The target is the lipoprotein antigen of Propionicimonas paludicola.

Target sequence: MRARALVGVGVLGLALSGCSYFGVQVAGPQTPVATPTVTETSPTPTPTPTTATPTPTPTTPTPSAAGVKATGNLNFYSEVSSAMEGTCTRKDGRPVITVTDEANDFFTKVTLTAELAPAKDRLLSFAVETGEDSEEITWHLSYNSSKPAKGTSAKLVVNGSTYRISGNTTAVEIDSDGTKTTEIIPFGATVKCADQEW

Starting minibinder sequence: SEEEEKRVRQQVFKLFVELYRFLKKQGVSEEDRQAYQSEFYSYIKQTMKEEKDLEEIYNKIVNFYLQMKEYVLSQQ

Here is the predicted structure of the unmutated complex.
């Protein structure tokens, strides 16, 4: 019996279609992250001025200091989170995405931080951190494009306000006695920023 | 109890890691590894939803993990 016995034969209770619960689609999750908004008003309204003073052109395109809200998902070894929340913002001019799941099924907290090139079109680095210092076992993923560890790679695909990161990254497991186990594993993350400009 | 929950959750995730390493050692394709991991994840989520006793949750998850390993070995 070779049919996905994991699904159908060995564990009939789960075979209930374990597919639909987690959105195990290759094309990224279909989160109903609603797009709340975004009906940004039309461009600068045509002033109907009583008096056409020198038109102050909006020169400040987007506040960068506060950033915008972000949501995301993360997988390594398996799906880790589909409910990450955070921000897309600039720190010292660098675009930084930070999303965290503080009610994760596995960890007290799991955080993804990604740094992008100034045009937000290239991944410079990312890190995933699980748990806190008091936890017995933690996992740490990392990638750095300027000095990538051998066998690692990462790719960024941007579509509007959605950032998809995928590749193979260094994963370090630190056990309760401080023993480290390092391997290279596939990973993926999708982050949606609330606005395309930030 | 909160410390016990943290410990159980970490141990459960360690089983994912061990399953991944086991599947890779057995030469299971990446697509099939993802399917095994996805099924394990679904079982964990359902078990945590249905069961409140931390020991019972862990025991069920370990048993399922062992069943999956036995199944994989039977396919060799």
């Amino acid at each position: 019996m070779r049919a996905r016995a994991l699904v159908g034969v060995g564990v009939l209770g789960l075979a209930l279609s374990g597919c639909s619960y987690f959105g195990v689609q290759v094309a990224g999750p279909q989160t109903p992250v609603a797009t709340p908004t975004v009906t940004e008003t039309s461009p600068t309204p045509t002033p109907t001025p009583t008096t056409a003073t020198p038109t102050p052109t909006p020169t400040t395109p987007t506040p960068s200091a506060a950033g915008v809200k972000a949501t995301g998902n993360l997988n390594f070894y398996s799906e880790v989170s589909s409910a990450m929340e955070g921000t897309c913002t600039r720190k010292d001019g660098r675009p930084v995405i930070t999303v965290t799941d503080e009610a994760n099924d596995f960890f007290t907290k799991v955080t993804l931080t990604a740094e992008l090139a100034p045009a937000k079109d290239r991944l410079l680095s990312f890190a995933v951190e699980t748990g806190e210092d008091s936890e017995e076992i933690t996992w740490h993923l990392s990638y750095n494009s300027s000095k990538p560890a051998k066998g690692t790679s990462a790719k960024l695909v941007v579509n509007g306000s959605t950032y998809r990161i995928s590749g193979n990254t260094t994963a370090v497991e630190i056990d309760s006695d401080g023993t480290k186990t390092t391997e290279i594993i596939p990973f993926g993350a999708t982050v949606k920023c609330a606005d395309q400009e930030w | 109890s909160e410390e016990e929950e943290k410990r159980v959750r970490q141990q459960v995730f360690k089983l994912f890691v061990e399953l991944y390493r086991f599947l890779k050692k057995q030469g299971v394709s990446e697509e099939d590894r993802q399917a095994y991991q996805s099924e394990f994840y679904s079982y964990i989520k359902q078990t945590m939803k249905e069961e409140k006793d931390l020991e019972e949750i862990y025991n069920k998850i370990v048993n399922f993990y062992l069943q999956m390993k036995e199944y994989v070995l039977s396919q060799q």

Nothing here was tested at the bench: all structures and all effects on binding are computed predictions.

## Mutant 1: R21->L, K24->H, K45->R

In the binder's first helix, R21 formed salt bridges with target E173 and E183, while K24 only grazed target I184. K45, in the second helix, paired with target D105. With R21->L, K24->H and K45->R together, the modelled interface deteriorated sharply, and the starting design remained the parent sequence.

R45 preserved the bridge to D105, but neither L21 nor H24 held on to the target, and the binder shifted. Leucine cannot compensate a pair of acidic side chains, so the loss of R21 was the likeliest cause, although this mutant did not isolate it.

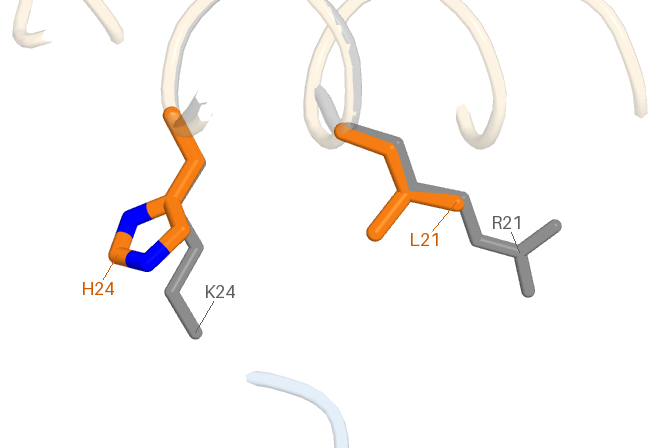
R21->L and K24->H, with the old binder laid onto the new pose, old side chains gray and new ones orange; target residues, blue in close-ups, are too distant to appear here. Dashes in these pictures mark polar contacts in a single prediction; the text follows the consensus of the predictions, so the two can differ.

## Mutant 2: Q11->R

Binder Q11, in the first helix, lightly brushed target E136 and I137. Q11->R left the modelled interface about as good as before and was not kept. The arginine formed a salt bridge with E136, but binder R7 already paired with that glutamate in the parent sequence, so another positive charge may have had little to add.

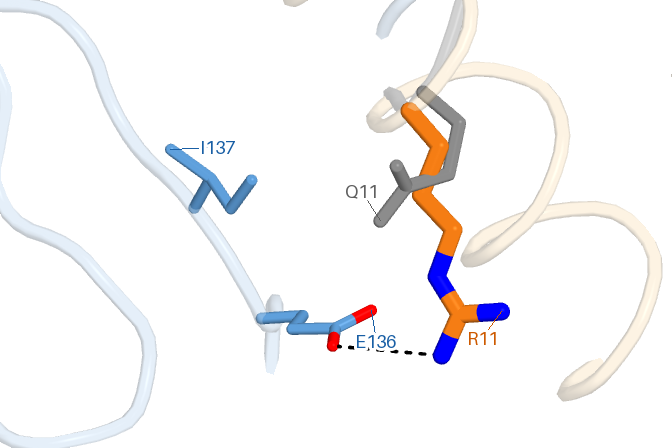
Q11->R beside target E136 and I137.

## Mutant 3: E30->Q, S38->A, E39->V

These mutations all lay in the binder's second helix, where E30 skimmed target P186 and neither S38 nor E39 had a lasting partner. The modelled interface neither improved nor deteriorated appreciably, and the parent sequence stayed.

Q30 still skimmed P186, A38 rested against target V26, and V39 made faint contact with target Y21 and V26. These small nonpolar contacts were probably too peripheral to matter.

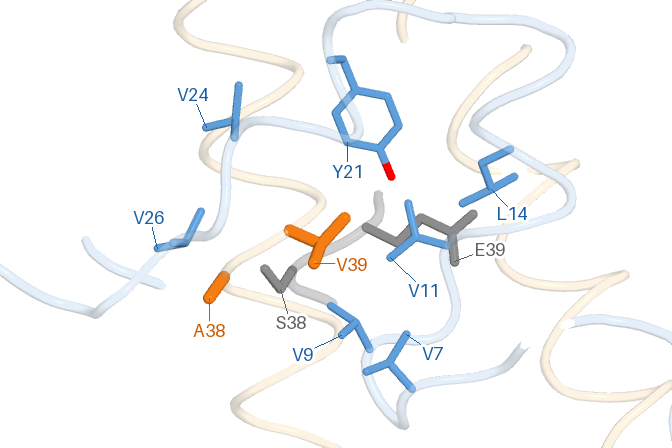
E39->V and S38->A, with target residues including V11, L14, Y21 and V26.

## Mutant 4: F13->M, R21->K, Q75->G

Binder F13, in the first helix, sat in a largely aromatic pocket made of target F76, Y77, V80, F106, F107 and W139. R21 bridged target E173 and E183, and Q75, at the end of the third helix, was free of the target. The combination made the modelled interface deteriorate and was discarded.

M13 reached F106, F107 and W139 but lost the rest of the pocket, K21 bridged only E173, and G75 touched nothing. Binder K14 and Q37 also lost their bonds to target E173 and the Y77 backbone. Methionine lacks a broad, flat ring and lysine lacks arginine's forked head, so either mutation could have been responsible.

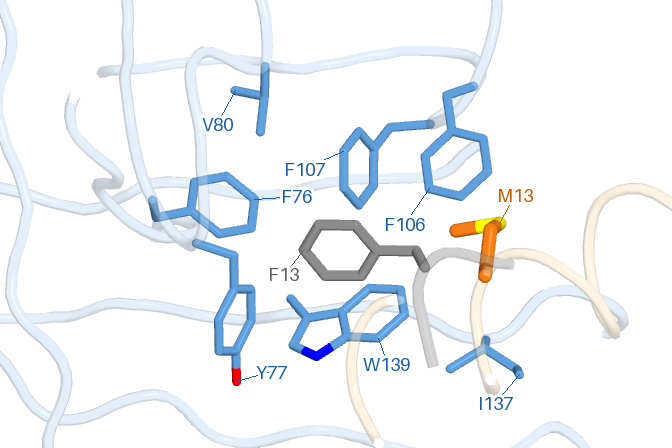
F13->M among target F76, Y77, V80, F106, F107, I137 and W139.

## Mutant 5: K45->L

This mutation replaced the second-helix lysine that formed a salt bridge with target D105. There was no clear change in the modelled interface, and the parent sequence was retained. L45 found no partner, while the binder moved and its R7 settled against target E136. In this background the bridge seemed dispensable, perhaps because the new position compensated for it.

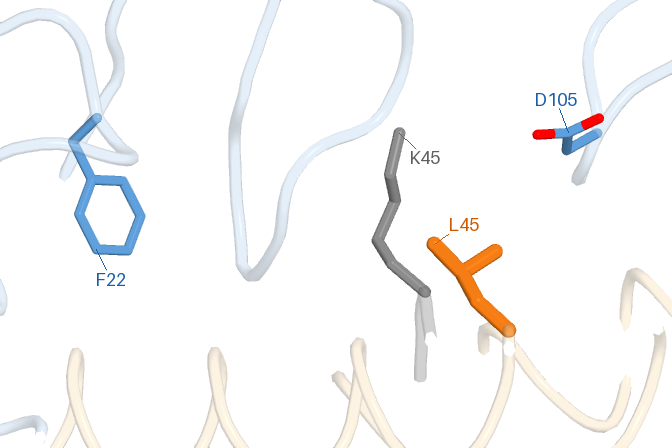
K45->L with target F22 and D105.

## Mutant 6: V17->A

Binder V17, one helical turn beyond F13, lay against target Y77 and W139. Trimming it to alanine improved the modelled interface, and this mutant became the parent sequence.

A17 touched only Y77, yet binder Q37 now leaned on that tyrosine too, and R7 on target E136. Binder E18 also came near the like-charged target E173, evidently a tolerable cost. Alanine favors helices and takes up less room than branched valine, so it may have let the first helix seat more comfortably. Removing a contact can help if that contact was crowding its neighbors.

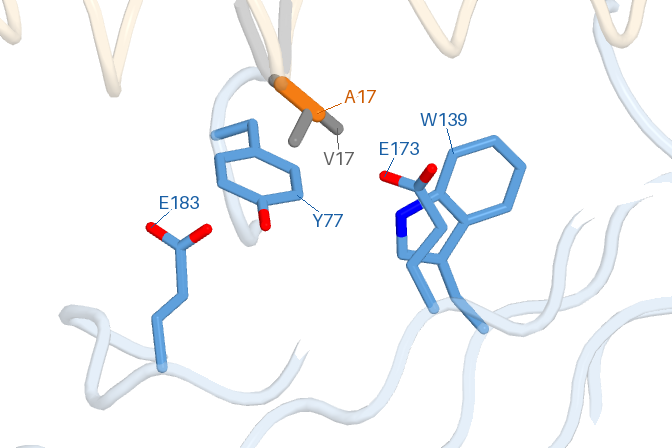
V17->A with target Y77, W139, E173 and E183.

## Mutant 7: K45->L

K45->L was now applied to the parent sequence carrying A17, where the lysine still paired with target D105. The modelled interface deteriorated, so K45 stayed.

As in mutant 5, the leucine made no persistent contact and the binder moved. The bridge may have mattered more once the helix was seated differently, but the contacts did not explain the discrepancy. A mutation that is harmless in one background need not be harmless in another.

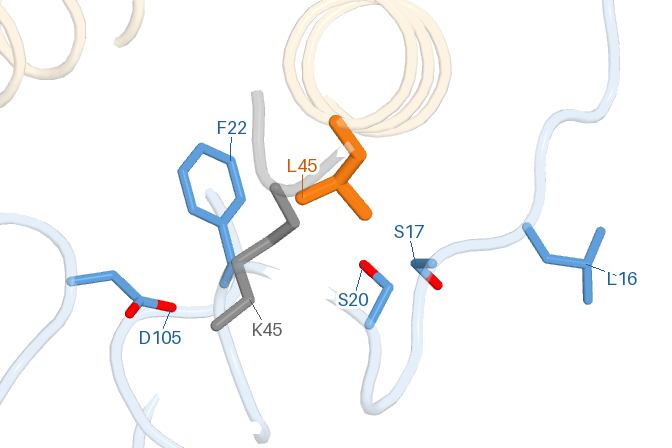
K45->L with target L16, S17, S20, F22 and D105.

## Mutant 8: Y36->L

Y36, in the binder's second helix, had no regular partner on the target. Exchanging it for leucine left the modelled interface essentially unchanged, and the mutation was dropped. L36 was equally unengaged, which probably explained the indifference. A shift of the binder drew its R9 off target D105 at no evident cost.

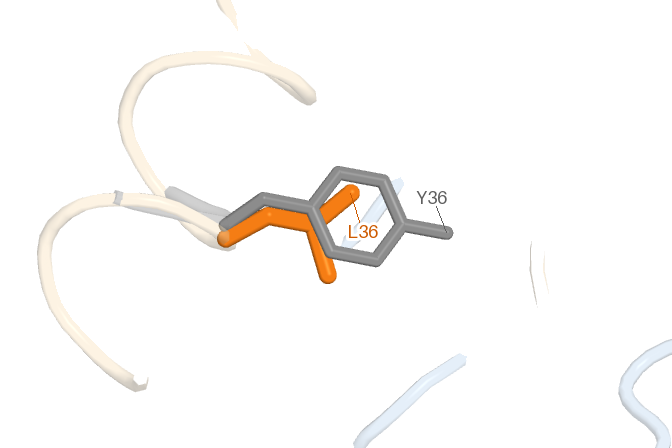
Y36->L, with the old binder laid onto the new pose and no target residue near enough to draw.

## Mutant 9: Y41->N

Binder Y41 extended from the second helix across target S78, E79 and F106. After Y41->N the modelled interface held level, and the parent sequence kept its tyrosine. The asparagine gave up the ring's packing but hydrogen-bonded to S78. Beside these partly polar loops, a hydrogen bond may have been a fair exchange for bulk.

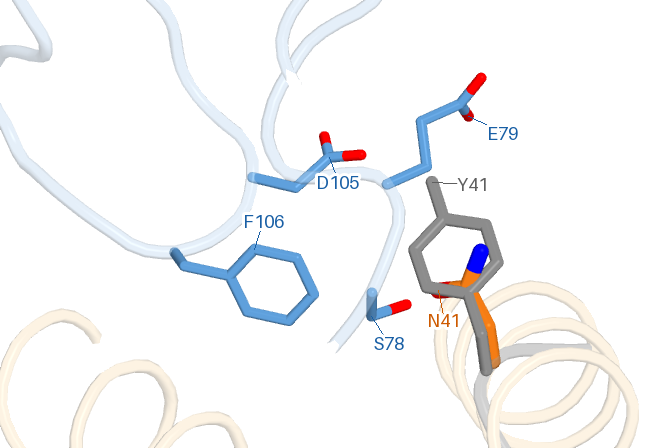
Y41->N with target S78, E79, D105 and F106.

## Mutant 10: F13->M, E39->Y, F64->A

Binder F13 filled the target's aromatic pocket, whereas E39 in the second helix and F64 in the third made no sustained contact with the target. This mutant's modelled interface deteriorated, and none of its mutations went forward.

M13 again lost target F76, Y77 and V80. Y39 just reached target Y21 and F22, A64 touched nothing, and binder Q10 lost its hydrogen bonds to target E135 and the E136 backbone. The resemblance to mutant 4 pointed to an underfilled pocket, though F13->M was never tried alone and removing the F64 ring might also have loosened the binder's own fold.

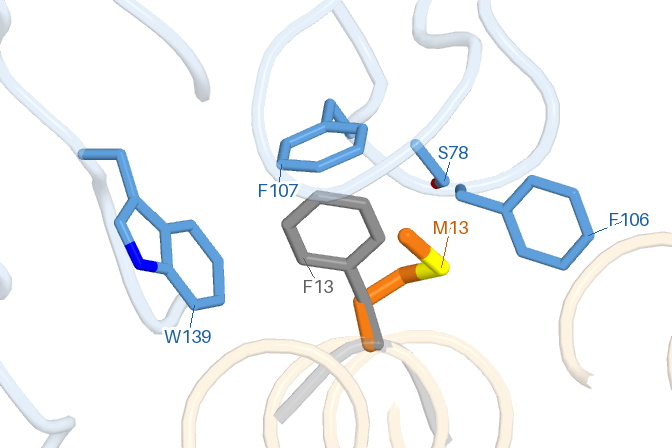
F13->M with target S78, F106, F107 and W139, the old binder laid onto the new pose.

## Mutant 11: V12->S, F16->L, F64->Y

In the binder's first helix, V12 grazed target F106, and F16 rested on target S78 and F106. F64, in the third helix, stood clear of the target. The modelled interface improved, and all three mutations joined A17 in the new parent sequence.

L16 kept the same partners as the phenylalanine, while S12 and Y64 had none. The gains came elsewhere as the binder resettled: its R21 hydrogen-bonded to target Y77, its K24 bonded to the backbone of target I184, and its Y36 met target V11. Less bulk near F106 may have allowed a closer fit, but no single mutation could be credited.

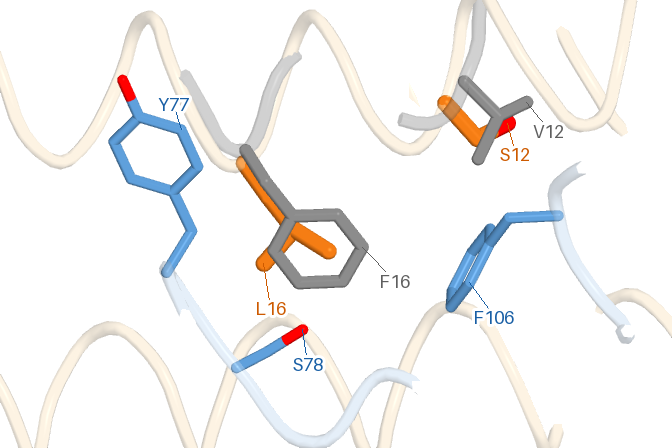
F16->L and V12->S with target Y77, S78 and F106.

## Mutant 12: Q11->R, M48->F, N63->D

Binder Q11 now lay against target I137, while M48 in the second helix and N63 in the third were out of contact. Together these mutations made little difference to the modelled interface and were set aside. R11 traded I137 for a salt bridge with target E136, plausibly an even swap, and neither F48 nor D63 engaged the target.

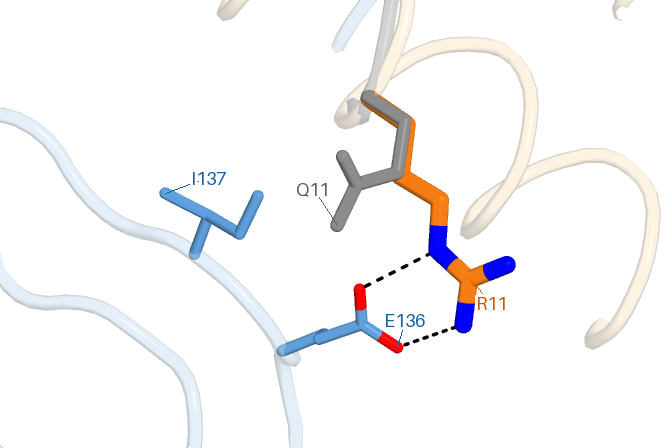
Q11->R with target E136 and I137, the old binder laid onto the new pose.

## Mutant 13: Q11->R, E39->Q, Y43->F

In the parent sequence, Q11 touched target I137, and E39 lay along G10, V11 and L14 in the target's N-terminal helix. Nearby, binder Y43 had no partner. The modelled interface came out much the same, so the parent sequence stood.

R11 again bridged to target E136, Q39 only brushed target Y21 and F22, and F43 remained free. Binder Y36 also left target V11, suggesting that contacts with this target helix contributed little.

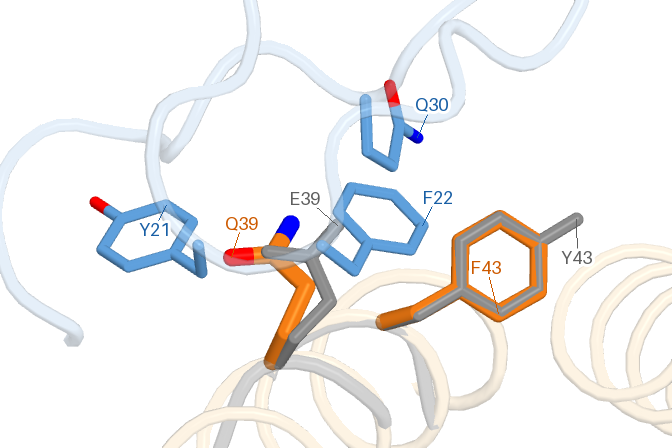
E39->Q and Y43->F with target Y21, F22 and Q30, the old binder laid onto the new pose.

## Mutant 14: K6->R

K6, early in the binder's first helix, lay against target E136 and formed a salt bridge with it. K6->R had no notable effect on the modelled interface and was not adopted. The arginine bridged to neighboring target E135 instead, while binder R7 moved against E136. This acidic loop apparently accepted either positive side chain.

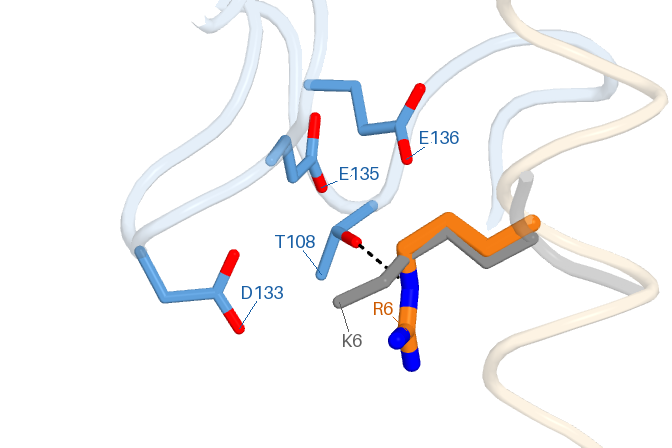
K6->R with target T108, D133, E135 and E136.

## Mutant 15: M48->F

Binder M48, late in the second helix, did not engage the target. With phenylalanine there, the modelled interface stayed comparable, and the parent sequence was unchanged. F48 found nothing to touch either. Binder Y36 and E39 slipped off target V11, and Y71 off target G8, a further hint that those contacts were weak.

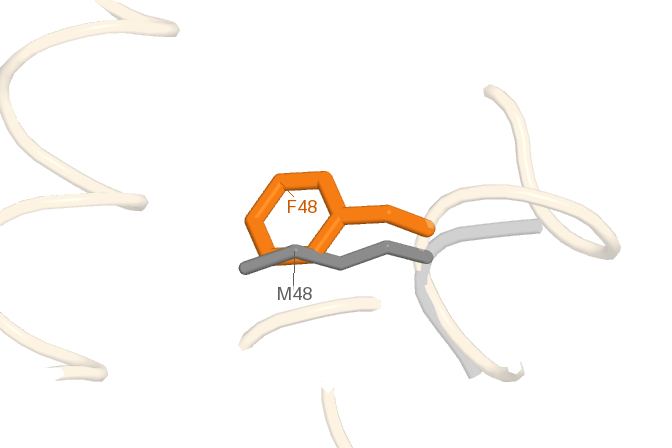
M48->F, with no target residue close enough to show.

## Mutant 16: Q34->M

Q34, in the binder's second helix, made glancing contact with target P186. The modelled interface was indifferent to Q34->M, which was not carried forward. Methionine lost even that light touch, and a greasier side chain presumably offers little without a surface to cover.

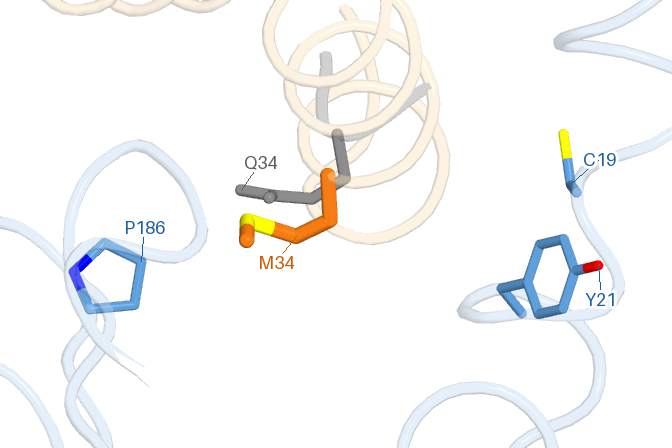
Q34->M with target C19, Y21 and P186.

## Mutant 17: Q11->R

Here Q11->R was tried alone on the current parent sequence, replacing the glutamine that touched target I137. Once again the modelled interface showed no real change, and Q11 stayed. R11 formed its usual bridge to target E136. Binder K6 already served that glutamate in the parent sequence, so the added charge was probably redundant.

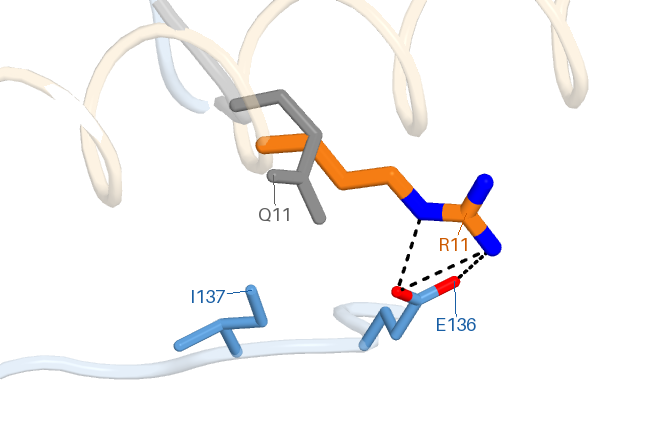
Q11->R next to target E136 and I137.

## Mutant 18: E70->K

Binder E70 sat in the third helix with no consistent target contact. Reversing its charge left the modelled interface where it was, and the mutation was not retained. K70 likewise had no partner, and probably lay too far from the target's acidic residues to benefit from them.

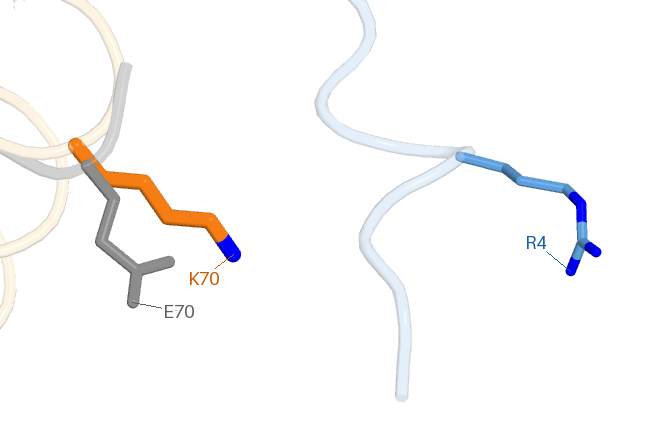
E70->K with target R4.

## The resulting design

The best design was mutant 11, carrying V12->S, F16->L, V17->A and F64->Y. Its modelled interface was predicted with confidence and had improved greatly over that of the starting design.

Final sequence: SEEEEKRVRQQSFKLLAELYRFLKKQGVSEEDRQAYQSEFYSYIKQTMKEEKDLEEIYNKIVNYYLQMKEYVLSQQ

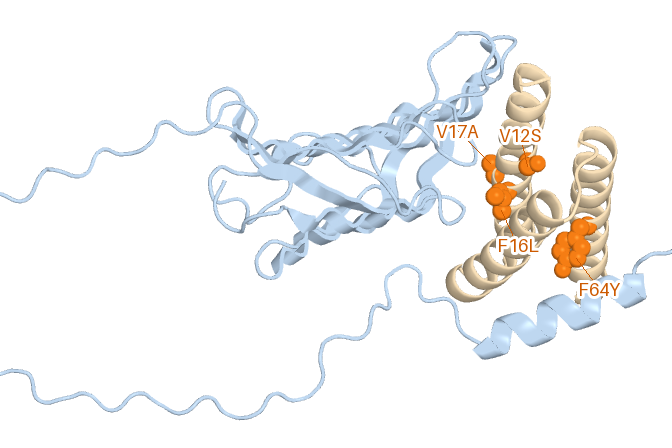
The whole final complex, with the target pale blue, the binder pale orange and side chains that differ from the start as orange spheres.

## What the predictions favored

The predictions favored a binder whose first helix carried most of the interface. At its center, the ring of F13 filled the pocket of target F76, Y77, V80, F106, F107 and W139, and binder Y20 covered target Y77, I185 and P186. Around these rings, modest side chains were preferred: alanine at binder position 17 and, as part of a combined change, leucine at 16 and serine at 12.

Positive side chains suited the acidic surroundings. Binder R21 paired with target E173 and E183, K14 with E173 and D175, K45 with D105, and K6 with E136, though arginine served equally at position 6. Binder R9, Q10, K24 and Q37 added hydrogen bonds to the target backbone. Of these, only K24 was mutated, and never alone. Position 41 accepted either tyrosine or asparagine.

The predictions argued against methionine at 13 and leucine or lysine at 21, although those appeared only in combined mutants, and against giving up K45 once A17 was present. They offered no reward for extra positive charge at 11, for the mutations at outlying positions such as 34, 48 and 70, or for holding on to the target's N-terminal helix.